The target is a B box-type domain-containing protein from Caldisphaera.

Target sequence: MIGLNSSYVKFHSNGEKVLCDICGKKNALYKCKICKRNVCENDFYDEIGVCKICAASLCEICKTRLSVTYCQYCGKLVCTEDSIQLDNVRRICIECFKEKKYLVTKVSNEYTQGAVKLAKRIIKL

Starting nanobody, numbered sequentially along the chain: QVQLVESGGALVQPGGSLRLSCAASGFTIRFATLRWYRQAPGKEREWVAGMYKPGGQISYEDSVKGRFTISRDDARNTVYLQMNSLKPEDTAVYYCNVRLYSDYWGQGTQVTVSS

Folding the sequences together gives this model.
Amino acid sequence: MIGLNSSYVKFHSNGEKVLCDICGKKNALYKCKICKRNVCENDFYDEIGVCKICAASLCEICKTRLSVTYCQYCGKLVCTEDSIQLDNVRRICIECFKEKKYLVTKVSNEYTQGAVKLAKRIIKL
Amino acid sequence: QVQLVESGGALVQPGGSLRLSCAASGFTIRFATLRWYRQAPGKEREWVAGMYKPGGQISYEDSVKGRFTISRDDARNTVYLQMNSLKPEDTAVYYCNVRLYSDYWGQGTQVTVSS
Repeated sequence: MIGLNSSYVKFHSNGEKVLCDICGKKNALYKCKICKRNVCENDFYDEIGVCKICAASLCEICKTRLSVTYCQYCGKLVCTEDSIQLDNVRRICIECFKEKKYLVTKVSNEYTQGAVKLAKRIIKL
Repeated sequence: QVQLVESGGALVQPGGSLRLSCAASGFTIRFATLRWYRQAPGKEREWVAGMYKPGGQISYEDSVKGRFTISRDDARNTVYLQMNSLKPEDTAVYYCNVRLYSDYWGQGTQVTVSS
């Protein structure tokens, strides 16, 4: 068996020809496991079972979960599990947190300092 | 052949404005996540601005928020960075990044803010 993700290649068809939702030119052969778009071979990553649009939004650390924002320091797309919340709108990825990038940025409020202290206990830094 | 070409970098006085462009060829930016980075001499490259796929969240690094605006023109396959109220600390080579599954990078365009 060549592909570990053969279950991702199933295409649902109700008897009508379905064109790729991304390119609009080729027949759809796959369904994205995240957004459910019908996509052709060129617009699908079978290793992870997602279309190229969802792939562009994946967390850059785990490569499996959708990102929720950018890391405030490095700009990587990050999911909630691979990042630490600094305030209501900002997050730092676990890689930048382990490198102590929060120390080189002015961490100016009580919430952010408390979040850093809690995160150190959780990831045992 | 995939290419990203930045343009619009120049020497400007403090308080001036520039608009950077990043033209993509060989692929469409329509569904990509778009980012701008910059690198000053002797420093690490830093993230400046990002735009998720069309209709998605736009985010900025704190020092540029309110002064810089990222935008896209899908018909021209081009990403823009409007830079207003420029400061000497904005001096850097600016890089366009387009993310699909892999990242694509331009060669960079020099912005110099000096009196």

All structures and effects on binding come from computational prediction and are plausible estimates, not measurements.

## Mutant 1: L34R/R35K

The likely effect of L34R/R35K is that binding gets much weaker than in the starting design. In the starting nanobody's CDR1, L34 only grazes target Y70. Its neighbour R35 forms a salt bridge with target E60, lies against Y70 and hydrogen-bonds to the G75 backbone. The mutant cannot be placed reliably on the target, so its contacts are unknown. Lysine keeps the charge but may not bridge these partners as arginine's broad guanidinium group does, and a charge at 34 may disturb the fold. Neither mutation is kept.

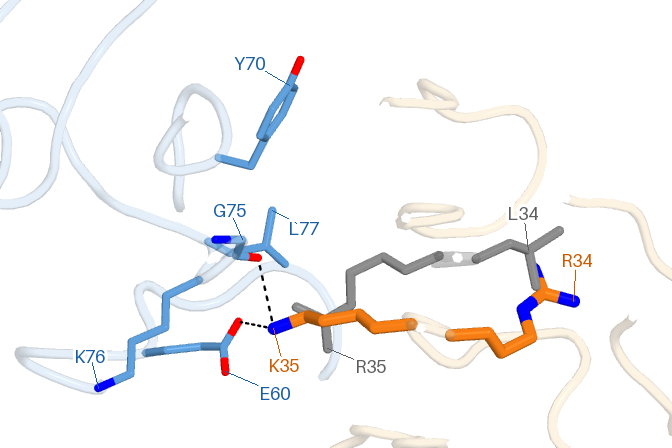
L34R/R35K near target E60, Y70 and G75, with old side chains in gray, new ones in orange and target residues in blue. Only one of the repeated predictions is pictured each time, with dashes for its possible hydrogen bonds; the text goes by what most predictions agree on, which may be fewer bonds.

## Mutant 2: R35K/D103E

Owing to R35K/D103E, the complex is predicted to weaken sharply, again with no dependable binding arrangement. Binder D103, in CDR3, lies near the similarly charged target E60, and glutamate retains that potential repulsion. R35K is common to both mutants so far and is thus the likelier cause, though it is not tested alone. The starting design remains the best so far.

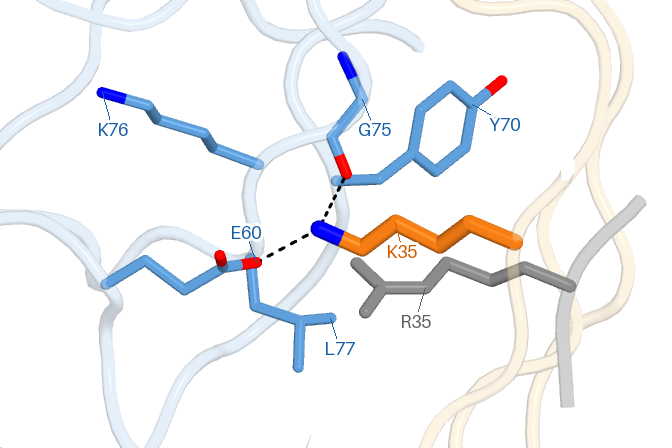
R35K beside target E60, Y70 and G75.

## Mutant 3: T28S

The T28S variant shows better predicted binding. Neither threonine nor serine at this CDR1 position makes a persistent contact with the target. Elsewhere, binder Y52 loses its packing and backbone hydrogen bond with target T69. These contacts do not explain the gain. T28S is carried forward.

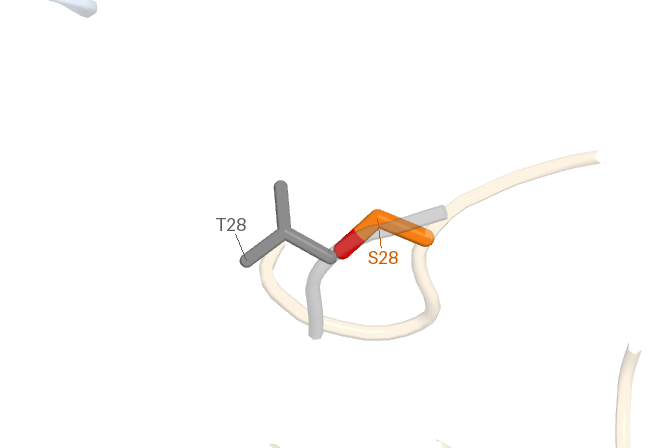
T28S, with no target residue near enough to be drawn.

## Mutant 4: R35G/Y52L

The predicted effect of R35G/Y52L on binding is negative. Glycine at binder position 35 gives up the salt bridge to target E60 and the hydrogen bond to the G75 backbone, leaving only a faint contact with Y70. In CDR2, Y52 covers target strand residues Y70 and L77, whereas the smaller leucine reaches only Y70.

The interface partly rearranges. The backbone of binder L34 bonds to target Y70, binder Y37 moves its hydrogen bond from the target C74 backbone to that of G75, and binder D62 bonds to target Q72. These gains apparently fall short of replacing the lost contacts, and both mutations are dropped.

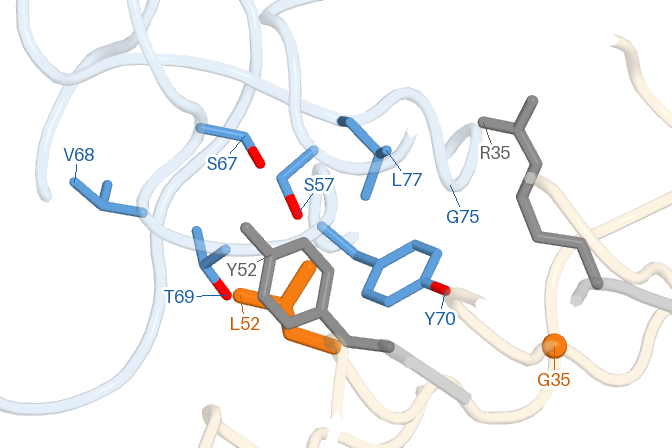
R35G/Y52L around target Y70, G75 and L77.

## Mutant 5: F31M/L100Y

The likely effect of F31M/L100Y is that binding gets weaker. Binder F31, in CDR1, rests on target loop residue I22 and helix residues K52 and I53, but methionine keeps only I53. In CDR3, L100 hardly engages the target, while tyrosine packs against K52 and makes a backbone-to-backbone hydrogen bond with A56. Binder Y101 also gains contact with target A55.

Since CDR3 gains contacts, losing the broad aromatic surface at 31 is the more plausible cost, although the two effects are not separated. The T28S design remains the best so far.

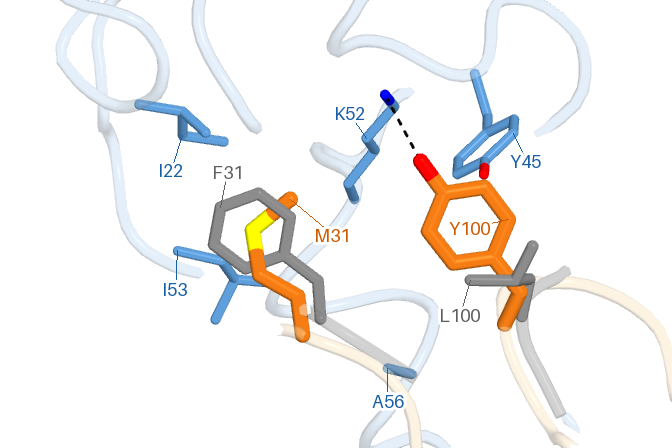
F31M/L100Y against target I22, K52, I53 and A56.

## Mutant 6: S59L

Owing to S59L, the complex is expected to weaken. Serine and leucine at this CDR2 position both touch target Y70, and binder Y52 regains its packing and hydrogen bond with target T69. No lost contact accounts for the result. Leucine may be too bulky to sit comfortably against the Y70 ring. The mutation is not kept.

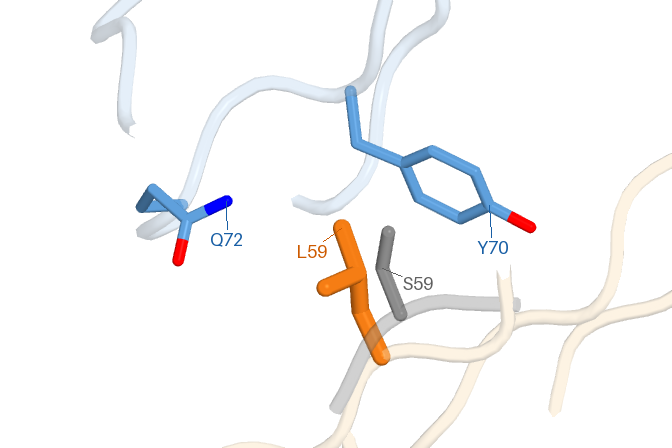
S59L next to target Y70 and Q72.

## Mutant 7: S59A/R99W

The S59A/R99W variant shows better predicted binding. Alanine at binder position 59 preserves the contact with target Y70 using a small nonpolar side chain. In CDR3, R99 packs against target E60 and forms a salt bridge with it. Tryptophan loses the bridge but keeps the packing and extends it to A56, and binder Y101 picks up target L58.

The salt bridge from position 99 thus appears dispensable, perhaps because binder R35 already pairs with E60. Either mutation could be responsible for the gain, and both join T28S in the best design so far.

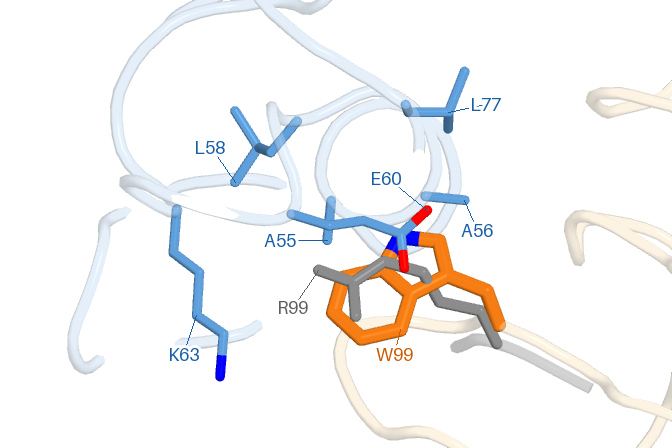
R99W near target A56, L58 and E60.

## Mutant 8: Q57G/W99R

The predicted effect of Q57G/W99R on binding is negative. Binder Q57, in CDR2, lies against target Y70, and glycine has no side chain to maintain that contact. Returning to arginine at 99 restores the salt bridge with target E60 but removes the packing on A56, and binder Y101 loses target L58. The recovered charge pair does not seem to compensate for reduced packing at the two sites. Q57 and W99 are retained.

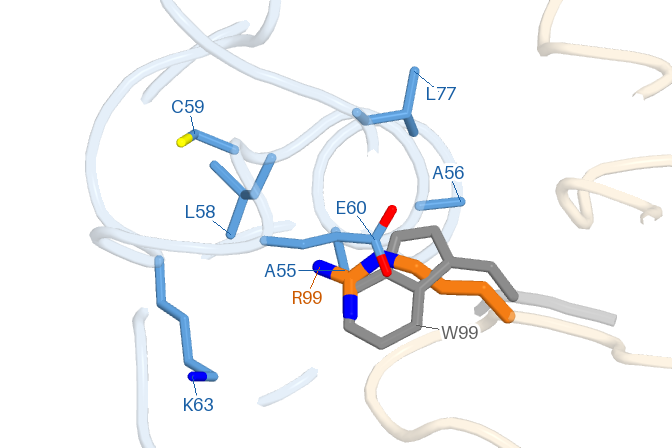
W99R near target A56, L58 and E60.

## Mutant 9: A59M/Y101E

The likely effect of A59M/Y101E is that binding gets weaker. Methionine at binder position 59 still touches target Y70, but nearby binder Q57 no longer does, consistent with crowding by a larger side chain. In CDR3, Y101 packs against target loop residues I48 and L58, whereas glutamate contacts only Y45. A carboxylate is a poor chemical match for those hydrophobic side chains. Both mutations could contribute, and neither is kept.

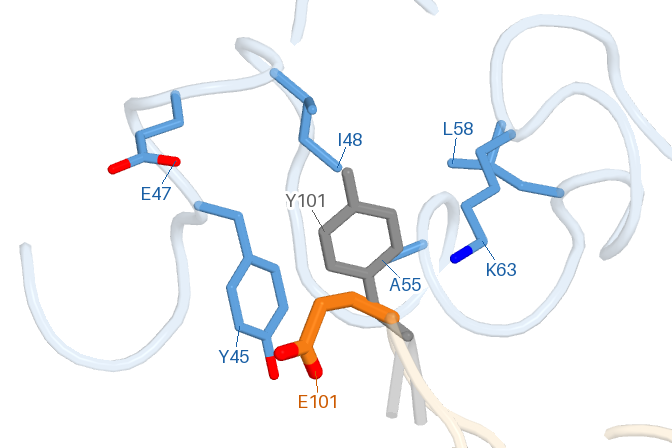
Y101E among target Y45, I48 and L58.

## Mutant 10: F31Y/L100F

With F31Y/L100F, the complex is predicted to stay about as stable as before. Tyrosine at binder position 31 keeps the phenylalanine's contacts with target I22 and I53 and adds K52. Phenylalanine at 100 keeps the leucine's contact with target A56 and adds Y45 and K52. The two rings are accommodated, but the wider contact brings no evident benefit. The best design so far remains T28S/S59A/R99W.

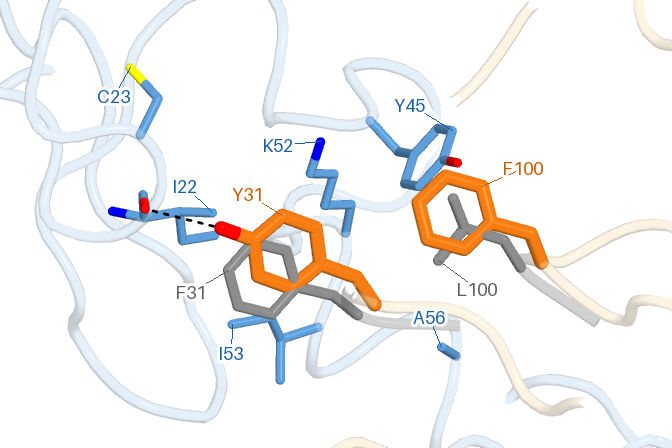
F31Y/L100F against target I22, Y45, K52, I53 and A56.

## Mutant 11: Q57L/L100E

The Q57L/L100E variant shows far poorer predicted binding. Before mutation, binder Q57 rests on target Y70 and binder L100 on target A56. Afterwards no reliable complex emerges, so new contacts cannot be assigned. Leucine removes a polar amide beside Y70, and glutamate puts a charge where a nonpolar side chain met the target helix. This mutant alone cannot show which matters more, and both mutations are dropped.

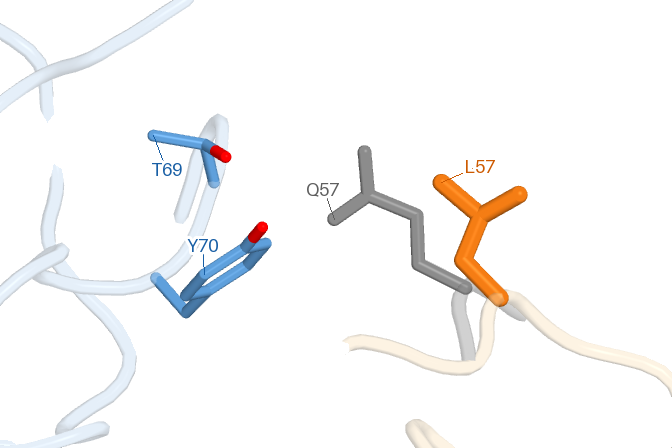
Q57L near target T69 and Y70, with the mutant superimposed on the earlier design's pose.

## Mutant 12: F31Y/W99L

The predicted effect of F31Y/W99L on binding is positive. Binder Y31 again packs against target I22, K52 and I53, and now also hydrogen-bonds to the I22 backbone. Leucine at 99 loses the tryptophan's contact with target A56 but stays against E60, and binder Y101 gains a backbone hydrogen bond to target K63.

A smaller hydrophobic residue at 99 may let CDR3 settle more closely. F31Y gives no net gain alongside L100F, which hints at a role for W99L, but neither mutation is isolated. Both are carried forward.

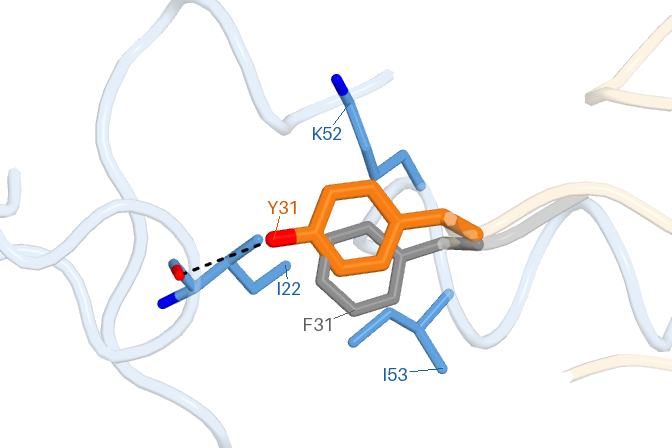
F31Y against target I22, K52 and I53.

## Mutant 13: Q57L/D103Q

The likely effect of Q57L/D103Q is that binding gets much weaker. The mutant has no trustworthy placement on the target. Glutamine at binder position 103 should relieve the like-charge pairing with target E60, but any benefit is hidden. Suspicion falls on Q57L, which again replaces the glutamine resting on target Y70. Neither mutation is kept.

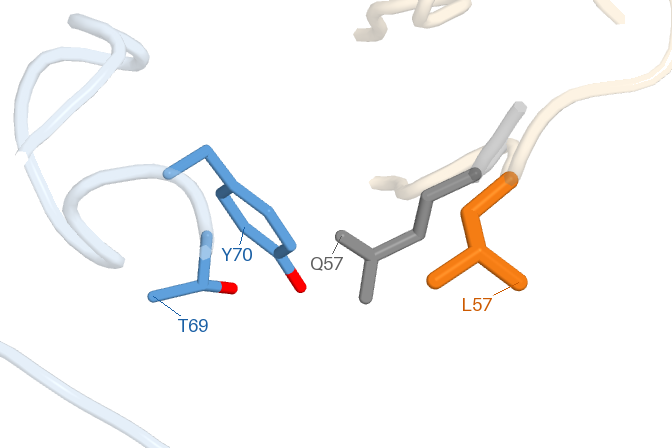
Q57L overlaid on the earlier design's pose, beside target T69 and Y70.

## Mutant 14: Q57L

Owing to Q57L alone, the complex is predicted to weaken greatly. Leucine still packs against target Y70, and binder T33 gains contact with target L77, but binder Y101 loses target A55 and L58. A change in CDR2 thus coincides with lost packing in CDR3, possibly through a shift of the whole nanobody, although the local contacts do not show why.

This mutation could by itself account for the poor predictions of mutants 11 and 13, so those say little about L100E or D103Q. Q57 is retained.

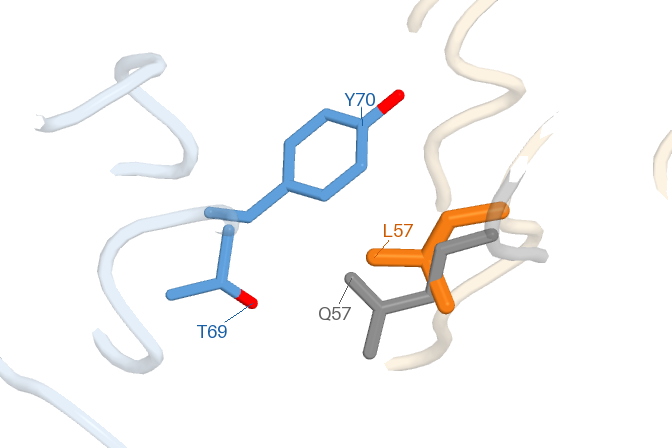
Q57L beside target T69 and Y70.

## Mutant 15: Y52H/L99N

The Y52H/L99N variant shows much poorer predicted binding. Binder Y52 packs against target Y70 and L77 and hydrogen-bonds to the G75 backbone. Histidine keeps the packing and adds target S57 and a backbone hydrogen bond to Y70, but loses the G75 bond. Asparagine at 99 only brushes target A56 and E60, where leucine packed against E60.

Binder T33 gains target Y70 and L77, and binder R35 gains Y70, yet binder Y101 loses both target L58 and its hydrogen bond to K63. Extra contact along the target strands does not appear to offset a loosened CDR3. Both mutations are dropped.

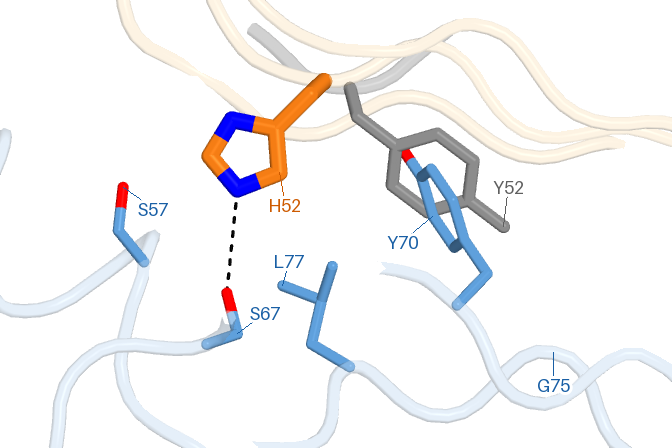
Y52H among target S57, Y70, G75 and L77.

## Mutant 16: T33I/L99N

The predicted effect of T33I/L99N on binding is strongly negative. In CDR1, isoleucine packs against target L77, which threonine only skims. Asparagine at binder position 99 again makes minimal contact with target E60, and binder Y101 loses target A55, L58 and the K63 hydrogen bond. The similar losses in both L99N mutants suggest that a short polar side chain at 99 fails to support Y101, though L99N is not tested alone. Neither mutation is kept.

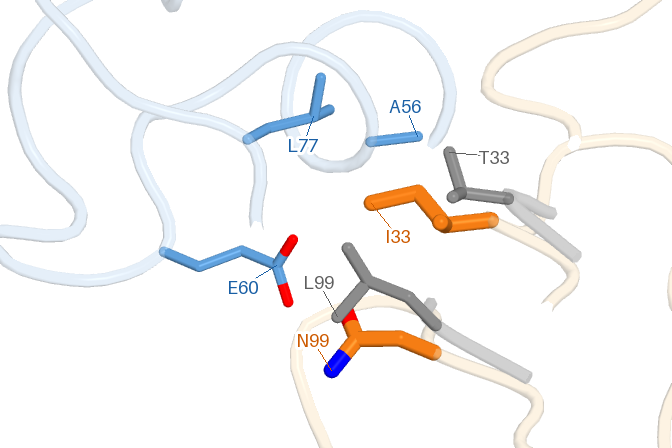
T33I/L99N near target A56, E60 and L77.

## Final design

The best design overall is mutant 12, which differs from the start by T28S/F31Y/S59A/R99L. It is predicted to bind far better than the starting nanobody, with moderate confidence in the modelled interface.

Final sequence: QVQLVESGGALVQPGGSLRLSCAASGFSIRYATLRWYRQAPGKEREWVAGMYKPGGQIAYEDSVKGRFTISRDDARNTVYLQMNSLKPEDTAVYYCNVLLYSDYWGQGTQVTVSS

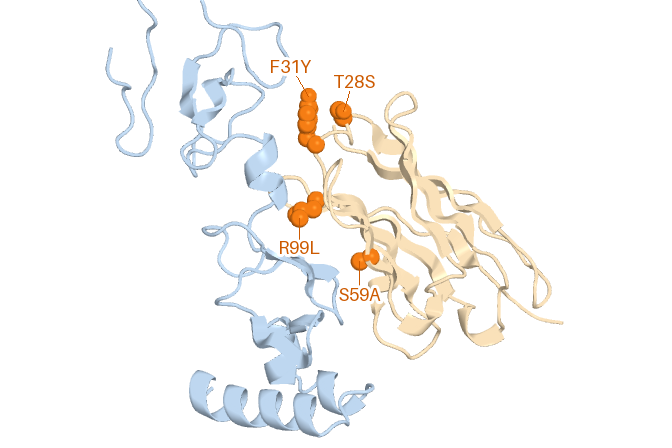
The whole final complex, with the target in pale blue, the binder in pale orange and side chains that differ from the start as orange spheres.

## What the predictions favor

Around target Y70, the predictions favor tyrosine at binder position 52, which also reaches target L77 and the G75 backbone, glutamine at 57 and a small residue such as alanine at 59. Arginine at 35 is preferred for linking target E60 and G75. The binder framework also takes part, though it is never varied: W47 packs on target Y70, Q72, C74 and G75, Y37 bonds to the C74 backbone, and E44 pairs with K101.

On the target helix and nearby loops, the favored binder residues are an aromatic at 31 against I22, K52 and I53, a hydrophobic residue at 99 beside E60, and tyrosine at 101 across Y45, I48, A55 and L58. Serine at binder position 28 is favored without an evident structural reason, and the value of removing the charge at 103 remains unresolved.

The clearest mutations to avoid are Q57L and S59L, each unfavorable alone. Evidence from paired mutations also argues against replacing R35 or Y52, and against methionine at 31 or 59, asparagine at 99 and glutamate at 101. Added contacts alone do not reliably improve predicted binding, particularly when binder Y101 loses its hold on the target.